# Substitutions in a minibinder against a DUF885 domain-containing protein

The target was a DUF885 domain-containing protein from Pseudomonadota.

Target sequence: MNVEEVDRYVAWPGQVTAYMIGMVRIVELRDKAKSELGAKFSLPAFHDMVLSAGSVPLDVLGQLVDGWIAKEKAKA

Starting binder sequence: SAALVAEARHLARNASAAVGMIVQDYAEELRSGNEELARHLREVQEAADELRRLLNEPEIDEDALRRQRRVIRDLNRELRIALRRLHA

Predicted structure:
């Protein structure tokens, strides 16, 4: 299966509004983490954090990402 | 209960959003034909869609919500494992 088929599958009618709002926010958080961490940014670690957060409100997810960024920055 | 319903709505939204982000982040891997990753992403999205369907019923079946929440949690764990393998 190619990316176009997967993209079409996840963006079908009836779900676009909720999907788009959540995706915009999570992508913003990813881009923020990439910018602030630079070479310390780990894409698989970011994905792991977001997937493990599960059912939190988006504003709480934002707080979790900010805390994670601060922890990663503090590492030697 | 109202807390269960709110949690389920957040879970469905977050799961779908995470799939969309990961498809974007691994577009090249998916384009090259990694069918295992594509299957994991499809399974999470389908499970999120089912949770949304349950939430749109005239009467909420709370036991079904709890079961579907468990399904999504398990599928998220499998996706996390698959993603870690790509970077091993």
């Amino acid at each position: 299966m190619n990316v176009e088929e997967v993209d079409r599958y996840v963006a079908w009618p009836g779900q676009v509004t909720a999907y788009m709002i959540g995706m915009v926010r999570i992508v913003e958080l990813r881009d923020k983490a990439k910018s602030e961490l630079g070479a310390k940014f780990s894409l698989p670690a970011f994905h792991d954090m977001v997937l493990s957060a599960g059912s939190v409100p988006l504003d709480v997810l934002g707080q979790l990402v900010d805390g994670w960024i601060a922890k990663e920055k503090a590492k030697a | 209960s109202a807390a269960l319903v709110a949690e389920a709505r957040h879970l469905a939204r977050n799961a779908s959003a995470a799939v969309g982000m990961i498809v974007q982040d691994y577009a090249e891997e998916l384009r090259s034909g990694n069918e295992e990753l594509a299957r994991h992403l499809r399974e999470v999205q389908e499970a999120a869609d089912e949770l949304r369907r349950l939430l749109n019923e005239p009467e909420i079946d709370e036991d079904a919500l709890r079961r579907q929440r468990r399904v999504i949690r398990d599928l998220n764990r499998e996706l996390r494992i698959a993603l870690r393998r790509l970077h091993a």

All structures and binding effects described here were computed rather than measured, and may be in error.

1. When Glu46→Met was introduced into the starting design, predicted binding held steady. In the binder's second helix, Glu46 had formed a hydrogen bond with target Tyr9, whereas methionine found no lasting contact. Binder Glu7 also lost its hydrogen bond and packing with target Ser55. Neither hydrogen bond appeared essential, and the starting design was retained.

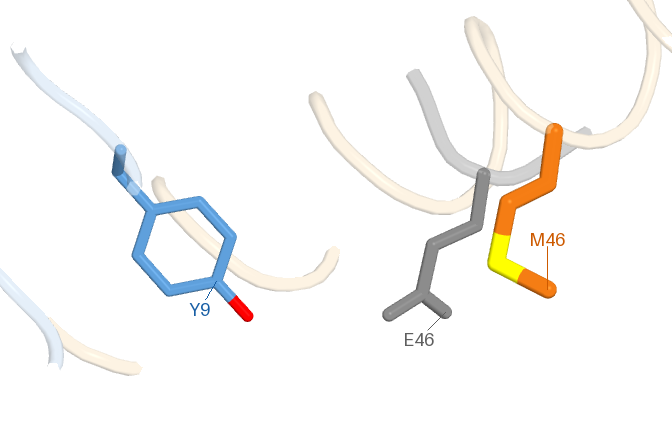
Glu46→Met is shown with target Tyr9, with the old side chain in gray, the new one in orange and the target residue in blue. Throughout, dashed lines are the polar contacts of just the one model drawn; a bond that most other predictions lack is treated as absent in the text.

2. With Arg42→Met in place, predicted binding fell sharply. Arg42, also in the second helix, had rested against target Met1 and Tyr9, and methionine kept neither contact. A new contact between binder Arg80 and target Ser52 did not compensate. The longer reach of arginine and its flat, charged end may have suited the surface around the tyrosine ring. Arg42 was kept.

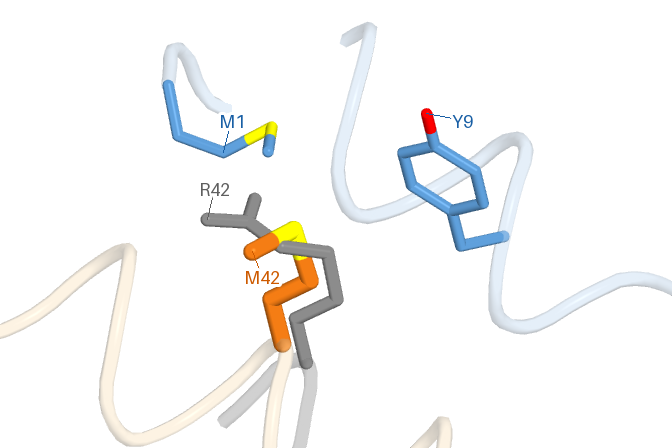
Arg42→Met is shown with target Met1 and Tyr9.

3. The Arg52→Leu variant was expected to bind on par with the best design so far. Arg52, in the second helix, had only grazed target Gln15. Leucine packed against that residue, while binder Arg13 lost contact with target Gly22. Placing a sizeable hydrophobic group beside the polar glutamine apparently offered no net advantage, and the substitution was not adopted.

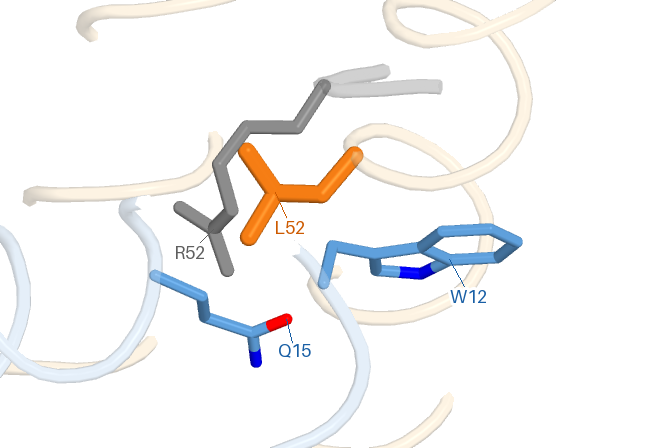
Arg52→Leu is shown with target Trp12 and Gln15.

4. Following Asn76→Asp, the binder was predicted to hold the target about as tightly as before. Both side chains at this third-helix position made only glancing contact with target Leu51. Exchanging an amide for a similarly sized carboxylate probably mattered little because the new charge had no partner on the target. Asn76 remained.

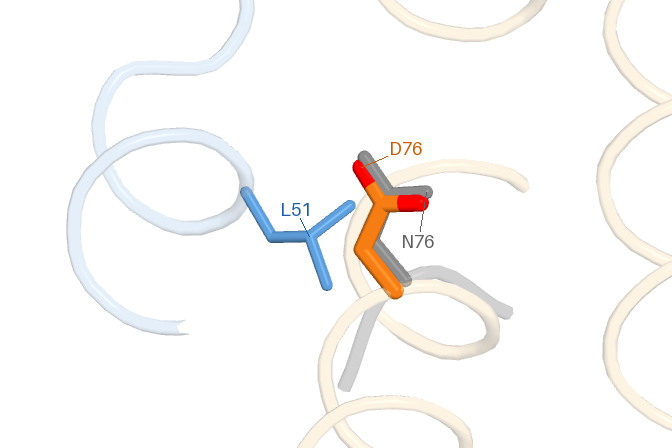
Asn76→Asp is shown with target Leu51.

5. Our calculations indicated that Gly20→Asp was neutral toward complex formation. Gly20, in the first helix, had scarcely reached target Tyr19 and Met23. Aspartate packed against both and formed a hydrogen bond with Tyr19, but brought its negative charge close to target Asp7. Elsewhere, binder Arg80 gained contact with target Ser52, and binder Met21 lost contact with target Val27. Charge repulsion may have offset the added interactions, and the candidate was set aside.

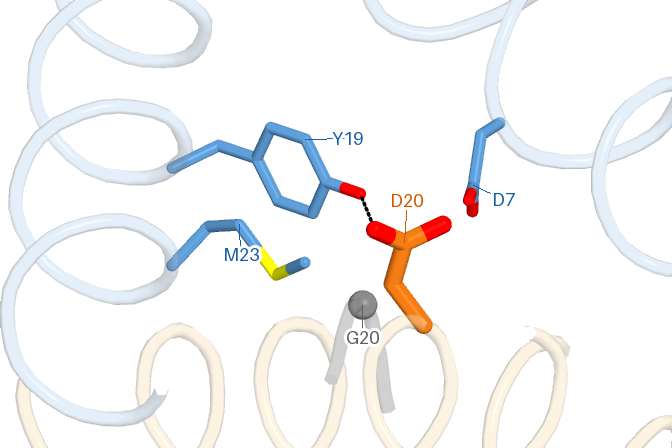
Gly20→Asp is shown with target Asp7, Tyr19 and Met23.

6. When His10→Asn was introduced, predicted binding improved. His10, in the first helix, had lain against the target loop at Ser55, Val56 and Pro57. Asparagine gave up the proline contact, kept the other two and added a hydrogen bond to the Ser55 backbone. Loops often leave backbone groups available for pairing, and the short amide probably fitted this one better than the histidine ring did. This candidate became the best design so far.

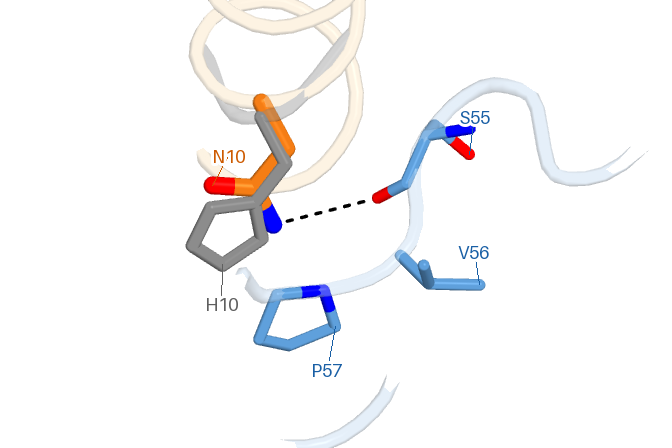
His10→Asn is shown with target Ser55, Val56 and Pro57.

7. With Ala27→Ser added to the Asn10 design, modelled binding stayed level. Neither residue at this first-helix position made a persistent contact with the target, so the added hydroxyl presumably had nothing to engage. Ala27 was retained.

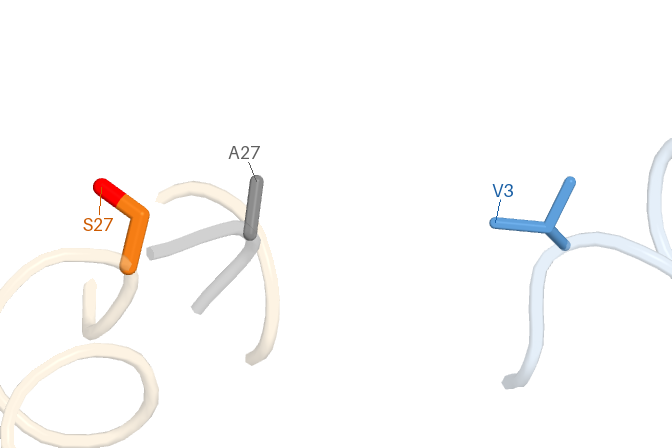
Ala27→Ser is shown with target Val3.

8. The Ala38→Leu variant was predicted to bind about as well as the best design so far. Leucine at this second-helix position touched target Met1, as alanine had. Binder Leu30 additionally met target Val6, and binder Arg31 formed a salt bridge with target Asp7. These extra contacts near the start of the target chain brought no evident benefit, and the substitution was not carried forward.

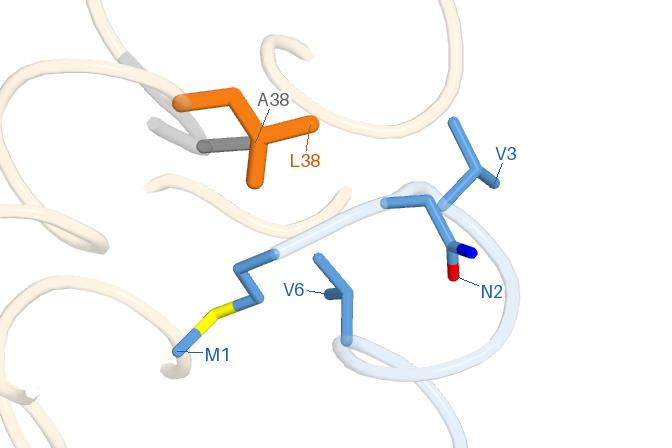
Ala38→Leu is shown with target Met1, Asn2, Val3 and Val6.

9. Following Arg52→Ala, the binder was predicted to bind the target more tightly. Alanine sat against target Gln15, which arginine had only brushed. That contact alone did not explain the gain, since leucine had made it without benefit in candidate 3. A small side chain may have let the second helix settle against the target without having to accommodate a long, flexible group. Ala52 was carried forward with Asn10.

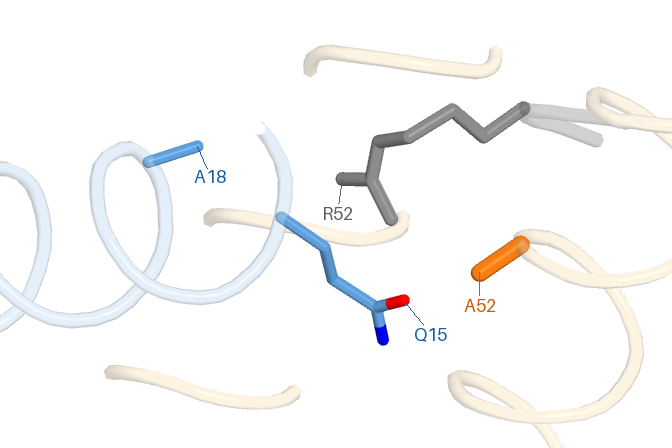
Arg52→Ala is shown with target Gln15 and Ala18.

10. Our calculations indicated that Glu7→His neither favored nor disfavored complex formation. Glu7, in the first helix, had packed against target Ser55 and formed a hydrogen bond with it, whereas histidine hardly reached it. Binder Arg69 formed a hydrogen bond with Ser55 instead, and binder Arg80 lost its packing against target Ser52. The replacement bond may have covered the loss, although candidate 1 had also suggested that the Glu7 contact was dispensable. Glu7 remained.

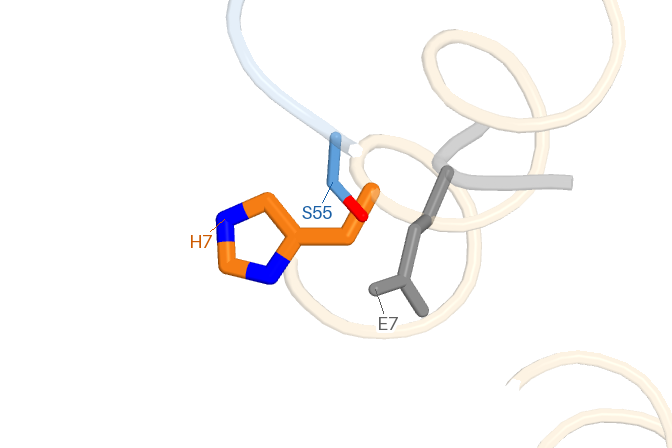
Glu7→His is shown with target Ser55.

11. When Arg80→Asn was introduced into the best design so far, predicted binding declined. From the third helix, Arg80 had lain along target Asp48, Leu51 and Ser52 and formed a salt bridge with Asp48. Asparagine still touched Asp48 and Leu51, but offered a neutral hydrogen bond in place of the salt bridge and no longer reached Ser52. Binder Ile22 also lost contact with target Leu51. The site appeared to favor a long, positively charged side chain, and Arg80 was kept.

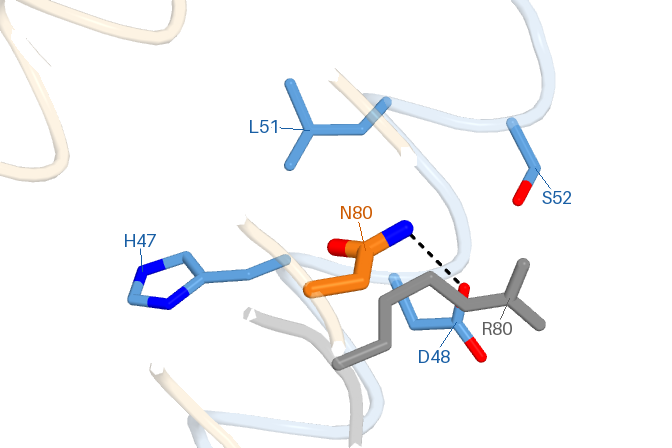
Arg80→Asn is shown with target His47, Asp48, Leu51 and Ser52.

12. With Arg84→Trp in place, predicted binding rose. Arg84, one helical turn beyond Arg80, had contributed only a salt bridge to target Asp48. Tryptophan covered target Pro44, Ala45 and Asp48 and formed a hydrogen bond with Asp48, while binder Arg80 exchanged its packing against target Ser52 for a hydrogen bond. The indole probably suited this site because it could shield a small nonpolar patch and still donate a hydrogen bond to the aspartate, which kept Arg80 as a charged partner. Trp84 joined Asn10 and Ala52 in the best design so far.

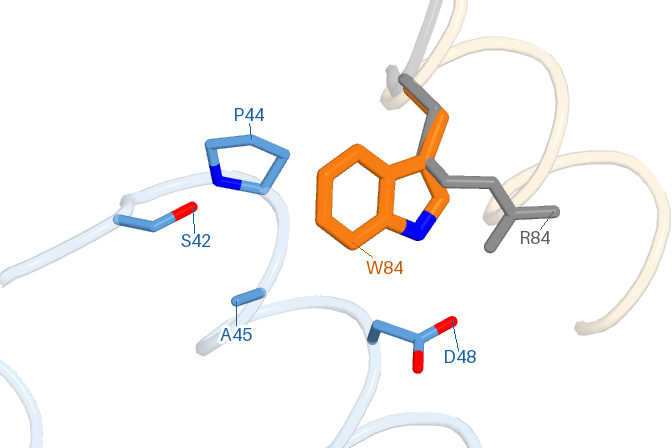
Arg84→Trp is shown with target Ser42, Pro44, Ala45 and Asp48.

13. The Leu79→Phe variant was expected to show binding comparable to that of the best design so far. Both residues at this third-helix position packed against target Leu51, and the aromatic ring reached no additional partner. Leucine seemed sufficient for this hydrophobic contact and was retained.

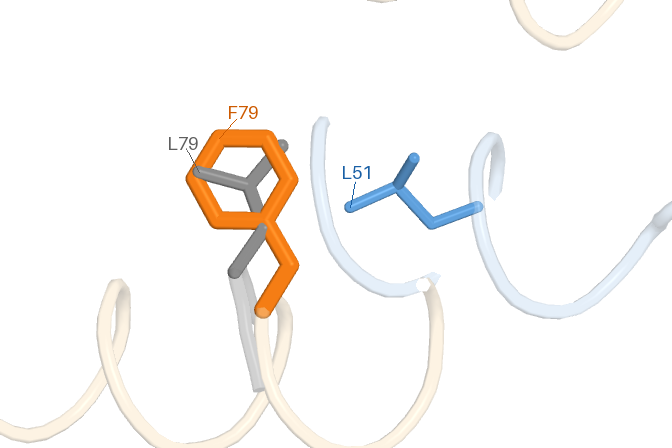
Leu79→Phe is shown with target Leu51.

14. Following Ala52→Val, the binder was predicted to bind about as tightly as the best design so far. Valine preserved the contact with target Gln15 and added no other. Together with the arginine and leucine results, this suggested that the position preferred a compact side chain but had room for a small branched one. Ala52 was kept.

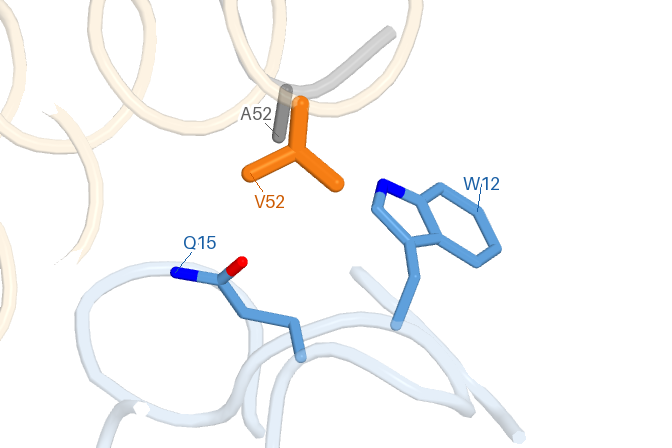
Ala52→Val is shown with target Trp12 and Gln15.

15. Our calculations indicated that Asp25→His strongly disfavored complex formation. Asp25, in the first helix, had nestled among target Arg30, Leu43 and His47, forming a salt bridge with Arg30 and a hydrogen bond with His47. Histidine retained only packing and a hydrogen bond with Arg30. The disturbance also spread: binder Met21 lost contact with target Arg30, binder Arg80 lost its hydrogen bond to target Ser52, and binder Trp84 no longer packed against target Asp48. A bulkier, largely neutral ring probably could not replace a carboxylate that linked two target side chains. Asp25 was retained.

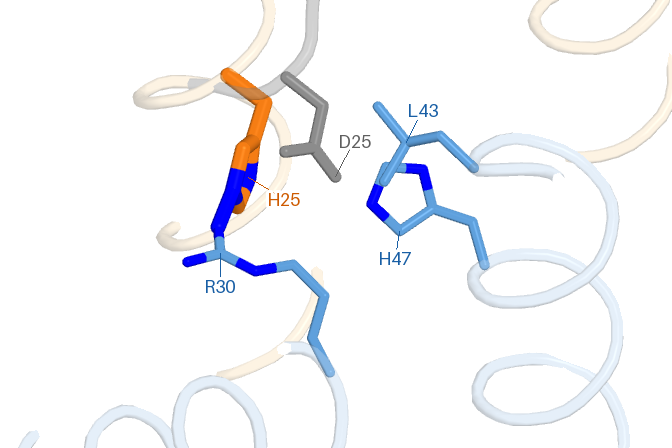
Asp25→His is shown with target Arg30, Leu43 and His47.

16. When Ala17→Leu was introduced, predicted binding was essentially unchanged. Ala17, in the first helix, had faced target Gly22 and Met23. Leucine kept both contacts and extended to target Tyr19 and Leu58, and binder Ala18 gained contact with target Leu51. However, binder Arg13, Met21 and Tyr26 lost their packing against target Gly22, Val27 and His47, respectively. The added bulk seemed to redistribute packing along the helix without improving it, and Ala17 remained.

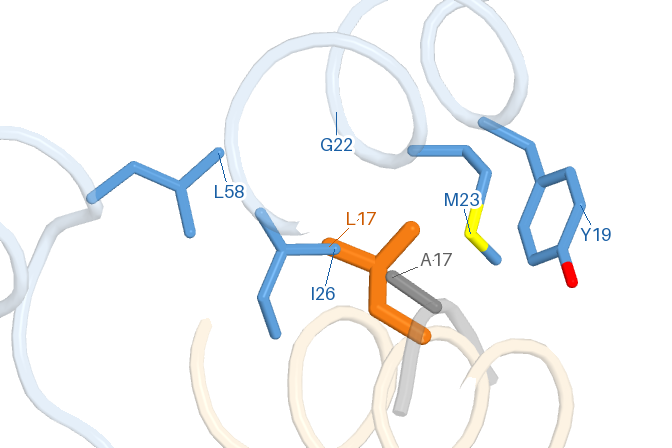
Ala17→Leu is shown with target Tyr19, Gly22, Met23, Ile26 and Leu58.

The best design overall was candidate 12, which carried His10→Asn, Arg52→Ala and Arg84→Trp. It was predicted to bind far better than the starting design, and its interface was modelled with confidence.

Final binder sequence: SAALVAEARNLARNASAAVGMIVQDYAEELRSGNEELARHLREVQEAADELARLLNEPEIDEDALRRQRRVIRDLNRELRIALWRLHA

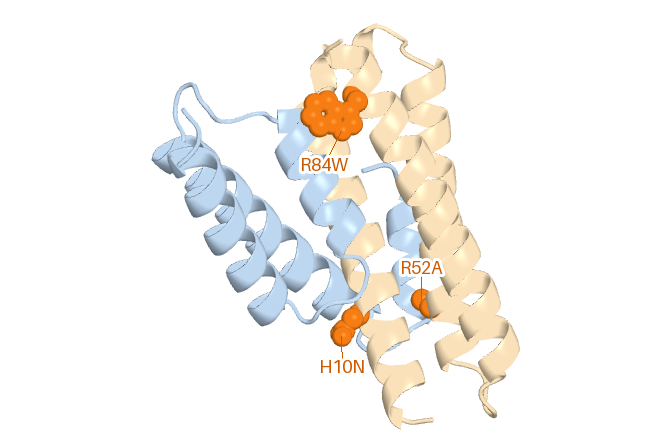
The final complex is shown with the target in pale blue, the binder in pale orange and the side chains that differ from the start as orange spheres.

Taken together, the predictions favored a binder whose first helix paired short polar side chains with specific target groups. Binder Asn10 and Asn14 bonded to the backbone of the target loop from Gly54 to Val56, and binder Asp25 linked target Arg30 and His47. Between these sites, binder Met21 lay against a largely hydrophobic patch that included target Ile26, Val27 and Phe46, although neither Met21 nor Asn14 was varied. On the third helix, the favored combination was a long cation at position 80 for target Asp48, tryptophan at 84 over target Pro44 and Ala45, and leucine or phenylalanine at 79 against target Leu51. On the second helix, it was alanine or valine at 52, beside target Gln15.

The predictions argued most strongly against replacing binder Asp25 with histidine or Arg42 with methionine, although Arg42 made no lasting contact in the final complex and its role remained uncertain. They also disfavored a short neutral residue at position 80, and arginine at 52 fared worse than alanine. Extra bulk at binder positions 17, 38 and 79 brought no predicted gain, nor did an acid at position 20 near target Asp7.